The target was the HTH asnC-type domain-containing protein from Bacteroidota.

Target sequence: MDKLDQTDRKILQLLQQDCRITIKELSEKLYLSNTPVYERVKKLERNGIIKNYVAVLDPEKIDKSMVVFISVSITKHTRDVVEQLRNDALALPEVMEFYITSGSFDAMMKIMVKDMHAFQFFLQEKLSTLEYITRFNSTFVISSSDKIGYDL

Starting minibinder sequence: DENYEMLLIAQEYDAEKGIANNDIYINNKKVASAVFNLKTKELKADSKAKVEKKDGKYIITATHDGKTVTGTADESKMKNGSAKLDVKVQ

In silico complex, binder last:
Amino acid sequence: MDKLDQTDRKILQLLQQDCRITIKELSEKLYLSNTPVYERVKKLERNGIIKNYVAVLDPEKIDKSMVVFISVSITKHTRDVVEQLRNDALALPEVMEFYITSGSFDAMMKIMVKDMHAFQFFLQEKLSTLEYITRFNSTFVISSSDKIGYDL
Amino acid sequence: DENYEMLLIAQEYDAEKGIANNDIYINNKKVASAVFNLKTKELKADSKAKVEKKDGKYIITATHDGKTVTGTADESKMKNGSAKLDVKVQ
């Protein structure tokens, strides 16, 4: 079920480089005919190995250049309060990623905003409304590097 | 004056210890640090800023690019140690 053969891996690698590649172009690069390549791609989509196709945006060009990670602790570590935190956090447009974590804090969230003024507003008017948060720590990102695509 | 913005930002917050550790920003640049006591509502800055509390207002004075910048905020506007301050430049 979860076995990716060498052809599947090559298809995934090519799609990760440019998902606009056509079945014809994939077939040419793989030295295969169109039908079996089409069927492999559809199988990878049906099985959920290909989860989505999305555009990747440059945060600086959309006024989201400031990144802050906020670790939080909550009053009660129960399923109900953890689920409430997840739902309330993800409802905030500034929250891009949410993680349940182990260690000194209960969760971590990635915040993306335009600048420090927007971050202060987020803390004062939005994060502060989550009264079950008992601790938080902000870690400001000075510089970041990312890599798109898995090594297959 | 109108070109200056002062922010008090709680970088760390701990309700059980009753403390927020804050950064003070003028025009997007950190100029000082402070500690806010969540129980007593006292704000104490480091040596780079002066903090007074008078008639339910915090008055914060710091230097930015050779100018003295003064910001004020009502105690009621402090949310977990964070606030935007009303600024006058001298």

Every binding outcome here, like every structure, came from a computed prediction, not a measurement.

The first trial evaluated N22L/S82T, and the resulting binder was predicted to hold the target more tightly than the starting design. In a binder loop, S82 had only grazed the target's helix residues Q120, L123 and Q124, whereas threonine, with its extra methyl group, settled against all three. Elsewhere, binder A10 gained contact with target F136, and binder L7 lost target H117. Position 22, on the binder's second strand, made no lasting contact either way, so T82 was the likelier contributor, though neither change was tested alone. This design became the incumbent.

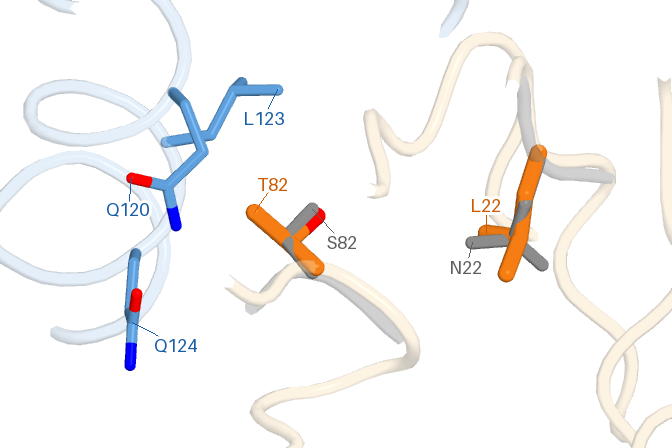
Binder changes S82T and N22L with target Q120, L123 and Q124, showing old side chains in gray, new ones in orange and target residues in blue. These views use one predicted model apiece and draw its polar contacts as dashes; a bond that most other predictions lack is treated as absent in the text.

Binding was next examined for L38F/T82F, and the result was a predicted loss relative to the incumbent. Binder loop position 38 had no stable contact before or after. The ring of F82 reached target F136 but gave up Q120, and the binder's K77 and K79 both let go of target Q124. The bulky ring may have pushed its own loop off the helix. Neither change was kept.

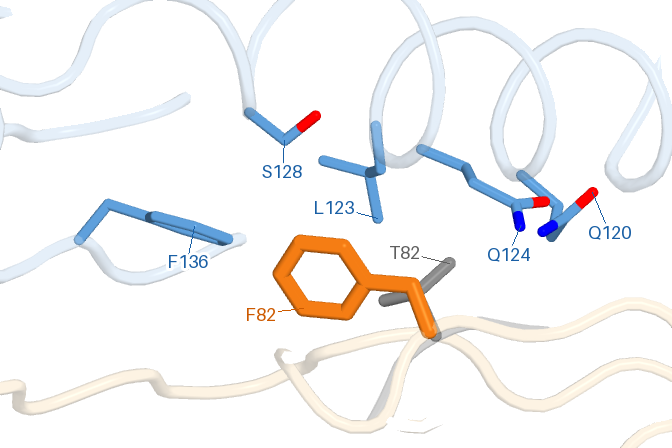
Binder change T82F with target Q120, L123, Q124, S128 and F136.

With E12K/E16K, binding was expected to be comparable to the incumbent's. On the binder's first strand, K12 rested against target N137, which the glutamate had only brushed, and binder Q11 gained a hydrogen bond to the same residue. Loop position 16 still just skimmed target T134. Reversing both charges apparently mattered little, and the incumbent stayed.

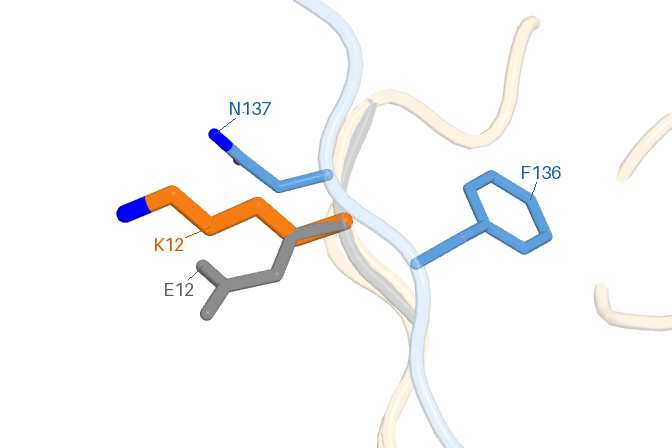
Binder change E12K beside target F136 and N137.

What Q11F/Y25F did to predicted binding was reduce it, so the pair was dropped. On the binder's first strand, F11 preserved the backbone pairing with target S138 but lost the additional hydrogen bond that glutamine had made to that residue's backbone. On the second strand, F25 lay against target M116 as tyrosine had. Binder A10 also lost target F136. The lost contacts or the missing tyrosine hydroxyl could have been responsible.

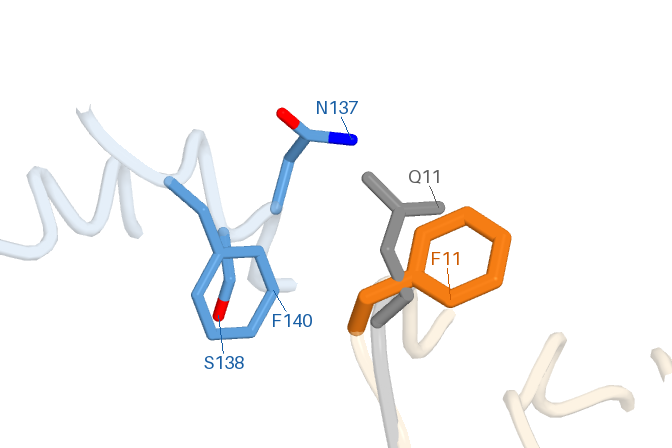
Binder change Q11F with target N137, S138 and F140.

The fifth trial tested Y13K/D14Q, which gave a far looser predicted binder than the incumbent and was discarded. On the binder's first strand, Y13 had covered target T134, R135 and F136 while pairing with the F136 backbone, and D14 had leaned on R135. The variant could not be placed reliably, so its contacts were unknown. Removing an aromatic ring and a negative charge, while adding a positive charge near an arginine, plausibly made a poor match.

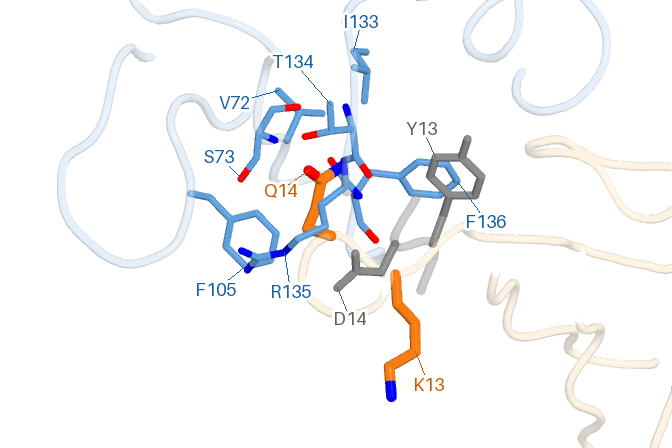
Binder changes Y13K and D14Q, laid onto the earlier design's pose, with target V72, S73, F105, I133, T134, R135 and F136.

For I9V/N80Q, the computed result was a gain in binding over the incumbent. Valine, though smaller than isoleucine, kept the first strand's contacts with target M116, F119 and Q120. In the binder loop, N80 had scarcely reached target S128, and the longer glutamine now lay against it. That reach may have helped, although a better fit of valine could not be excluded. Both changes were carried forward.

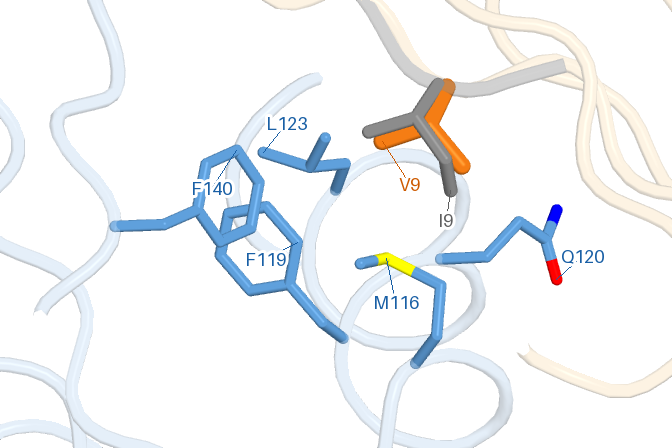
Binder change I9V with target M116, F119, Q120, L123 and F140.

Once Y25F/A83Y was made, binding was predicted to be poorer, and the incumbent stood. Binder F25 still met target M116, while position 83, on the eighth strand, remained at the fringe of target Q120 and Q124 despite its new ring. The contacts did not explain the loss.

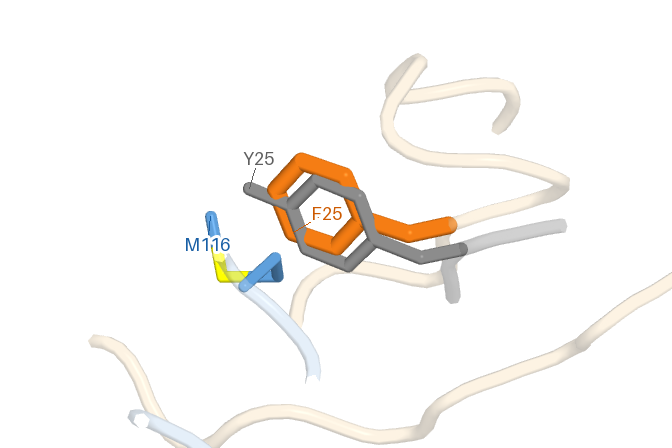
Binder change Y25F beside target M116.

The effect of Y13M/Y25L was to lower modelled binding, and it was not adopted. Binder M13 kept the tyrosine's contacts and added target I133, and L25 stayed on target M116. Binder Q11, however, lost its extra hydrogen bond to the target's S138 backbone. Flat, rigid rings may have supported this surface better than aliphatic side chains did, even though methionine touched more of it.

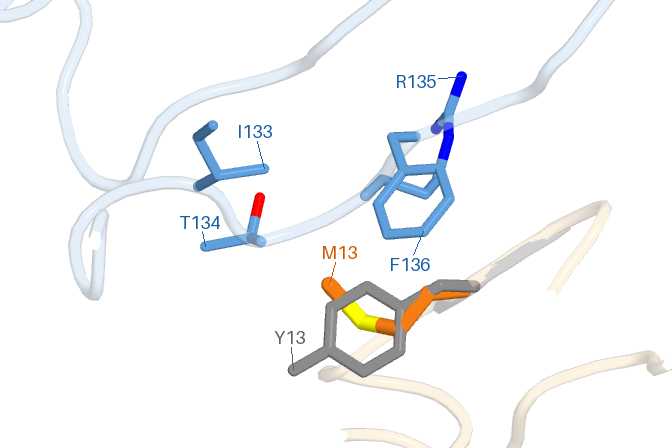
Binder change Y13M with target I133, T134, R135 and F136.

The ninth trial evaluated A10V/T82V, and the binder was predicted to be far looser than the incumbent. On the first strand, V10 retained target F136 and added a backbone hydrogen bond to target S138. Binder V82 touched the same helix residues as threonine had, so the contacts gave no clear reason for so large a drop. Valine resembles threonine in shape but lacks its hydroxyl, which may have mattered beside target Q120 and Q124. Both changes were set aside.

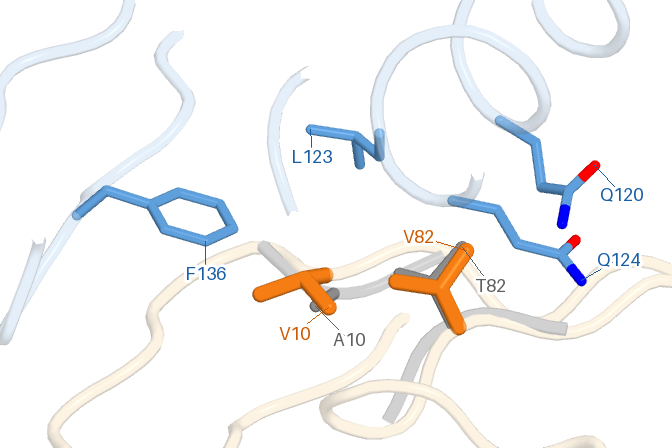
Binder changes T82V and A10V with target Q120, L123, Q124 and F136.

When binding was examined for L7A/T82V, the result was a large predicted loss, leaving the incumbent in place. On the binder's first strand, L7 had rested on target M116 and Q120, but alanine only brushed H117 and Q120. Binder V82 lost target Q124, while A10 gained a backbone hydrogen bond to target S138. Shortening the leucine probably removed useful hydrophobic packing, though a second steep fall with T82V cast suspicion on that change too.

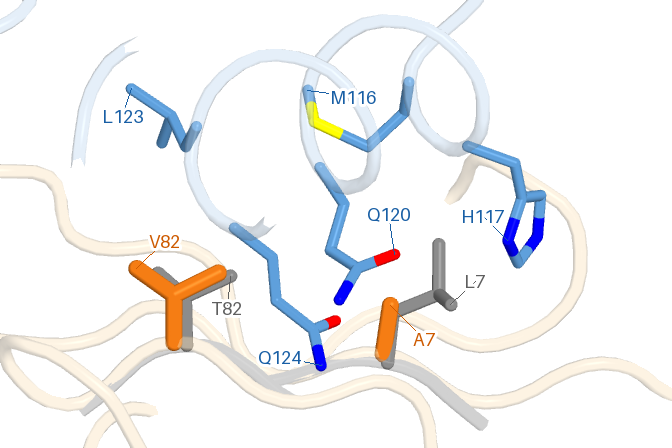
Binder changes T82V and L7A with target M116, H117, Q120, L123 and Q124.

With Y25A/K84T, binding was expected to be poorer than the incumbent's. Binder A25 nearly lost target M116, which binder N28 now contacted. On the eighth strand, T84 traded lysine's packing against target H117 for a hydrogen bond to Q120. Binder Q11 also lost its extra bond to target S138, and T82 lost target L123. The new contacts apparently did not repay these losses, and the pair was dropped.

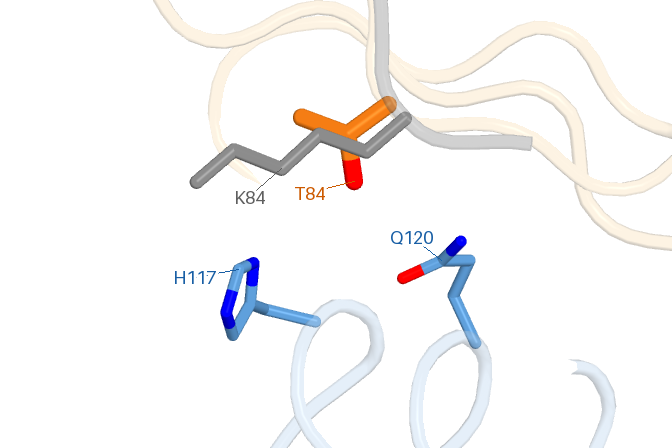
Binder change K84T with target H117 and Q120.

What E5M/T82Y did was weaken predicted binding, so the incumbent remained. In a binder loop, M5 still touched target H117 but lacked glutamate's hydrogen bond to it. Y82 behaved like the earlier phenylalanine, reaching target F136 and leaving Q120 as binder K77 and K79 released target Q124. At target S138, binder A10 gained a hydrogen bond and Q11 lost one. The repeated pattern suggested that a ring at position 82 displaced the loop.

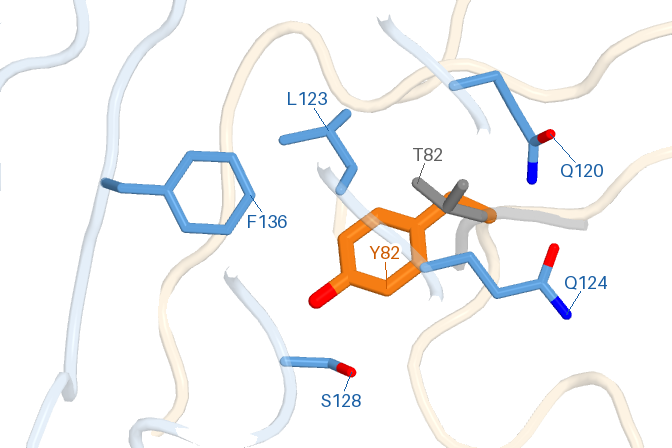
Binder change T82Y with target Q120, L123, Q124, S128 and F136.

The thirteenth trial tested Y13K/A83N, which yielded a far weaker predicted binder and was rejected. No trustworthy bound arrangement emerged from which to read new contacts. Binder A83 had been marginal to the interface, whereas Y13 had spanned target T134 to F136. Since both variants carrying Y13K fared this way, the lysine was the likelier cause.

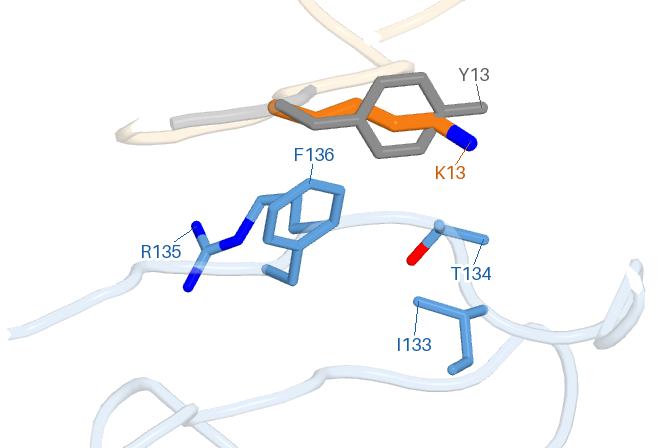
Binder change Y13K with target I133, T134, R135 and F136.

Binding was then examined for Q11I/A15R, and the result was a predicted gain over the incumbent. Binder I11 gave up glutamine's hydrogen bonds to target N137 and S138, but kept the backbone pairing with S138 and found a hydrophobic partner in F140, which F11 had not done. In the loop after the first strand, R15 retained alanine's packing and backbone pairing with target T134 and added hydrogen bonds to the backbone of E131 and I133. Arginine's long reach and hydrogen bond donors suit exposed carbonyls. Either change could have driven the gain, and both entered the incumbent.

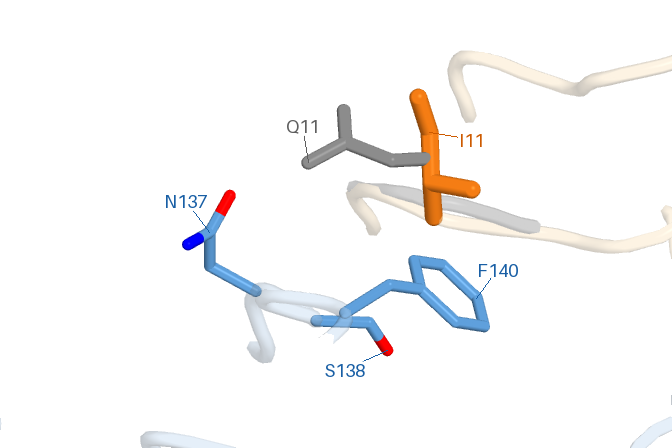
Binder change Q11I with target N137, S138 and F140.

After E5L/R15Q, binding was expected to be far poorer, and neither change was kept. Binder E5 had hydrogen bonded to target H117, and R15 to the backbone of target E131 and I133. The variant's position on the target was too uncertain to assign contacts. Leucine's side chain cannot hydrogen bond and glutamine is shorter than arginine, so anchors at both ends of the first strand may have weakened together.

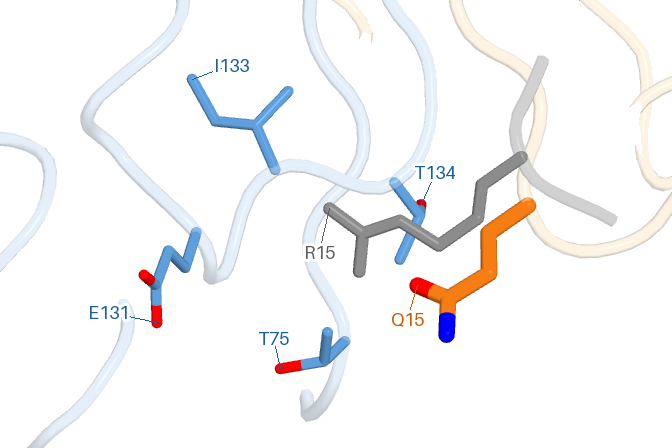
Binder change R15Q with target T75, E131, I133 and T134.

The effect of A10V/A83Q was to reduce computed binding, and the incumbent held. Binder V10 touched target F136 as alanine had, and Q83 stayed peripheral to target Q120 and Q124. Nearby, binder T82 swapped packing against target Q120 for a hydrogen bond, and K77 lost its backbone hydrogen bond to target Q124. Either larger side chain might have nudged that loop.

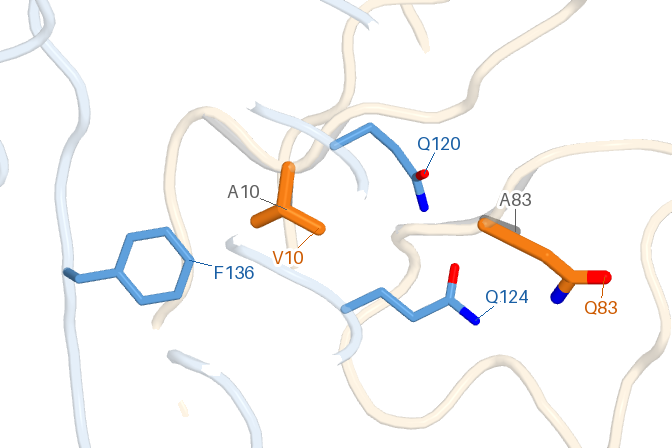
Binder changes A10V and A83Q with target Q120, Q124 and F136.

The best design overall came from the fourteenth trial. It carried I9V/Q11I/A15R/N22L/N80Q/S82T and was predicted to bind far better than the start.

Final sequence: DENYEMLLVAIEYDREKGIANLDIYINNKKVASAVFNLKTKELKADSKAKVEKKDGKYIITATHDGKTVTGTADESKMKQGTAKLDVKVQ

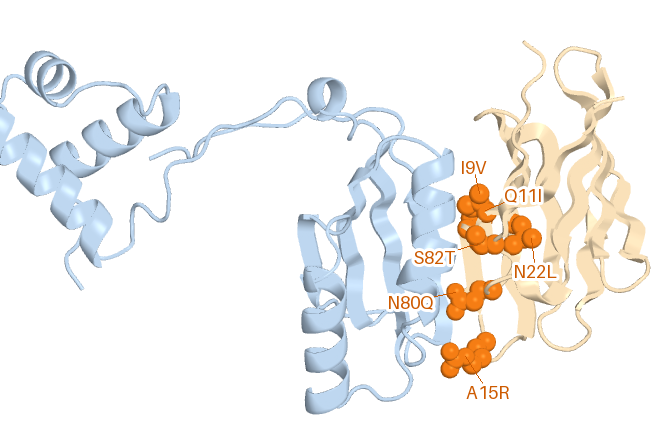
The whole final complex, with the target in pale blue, the binder in pale orange and side chains that differ from the start as orange spheres.

The predictions favored a binder that paired its backbone with the target's strand while covering the neighboring helix, although changes always came in twos, so each preference remained an inference. Binder positions 11, 13 and 15 carried the pairing with target S138, F136 and T134. The favored side chains were isoleucine at 11 to meet target F140, tyrosine at 13 to lie across the strand, and arginine at 15 to reach the target's loop backbone, with a small alanine at 10.

Against the target's helix, the predictions favored hydrophobic binder residues L7, V9 and Y25 around target M116, with a hydrogen bonding E5 and a long K84 at target H117. In the binder loop, they favored Q80 reaching target S128 and a small, polar T82 that left K77 and K79 on target Q124. The changes to avoid, judging by the variants with weaker predicted binding, were lysine at 13, a ring or valine at 82, valine at 10, alanine at 7, a nonpolar residue at 5, larger residues at 83, and phenylalanine, leucine or alanine in place of Y25.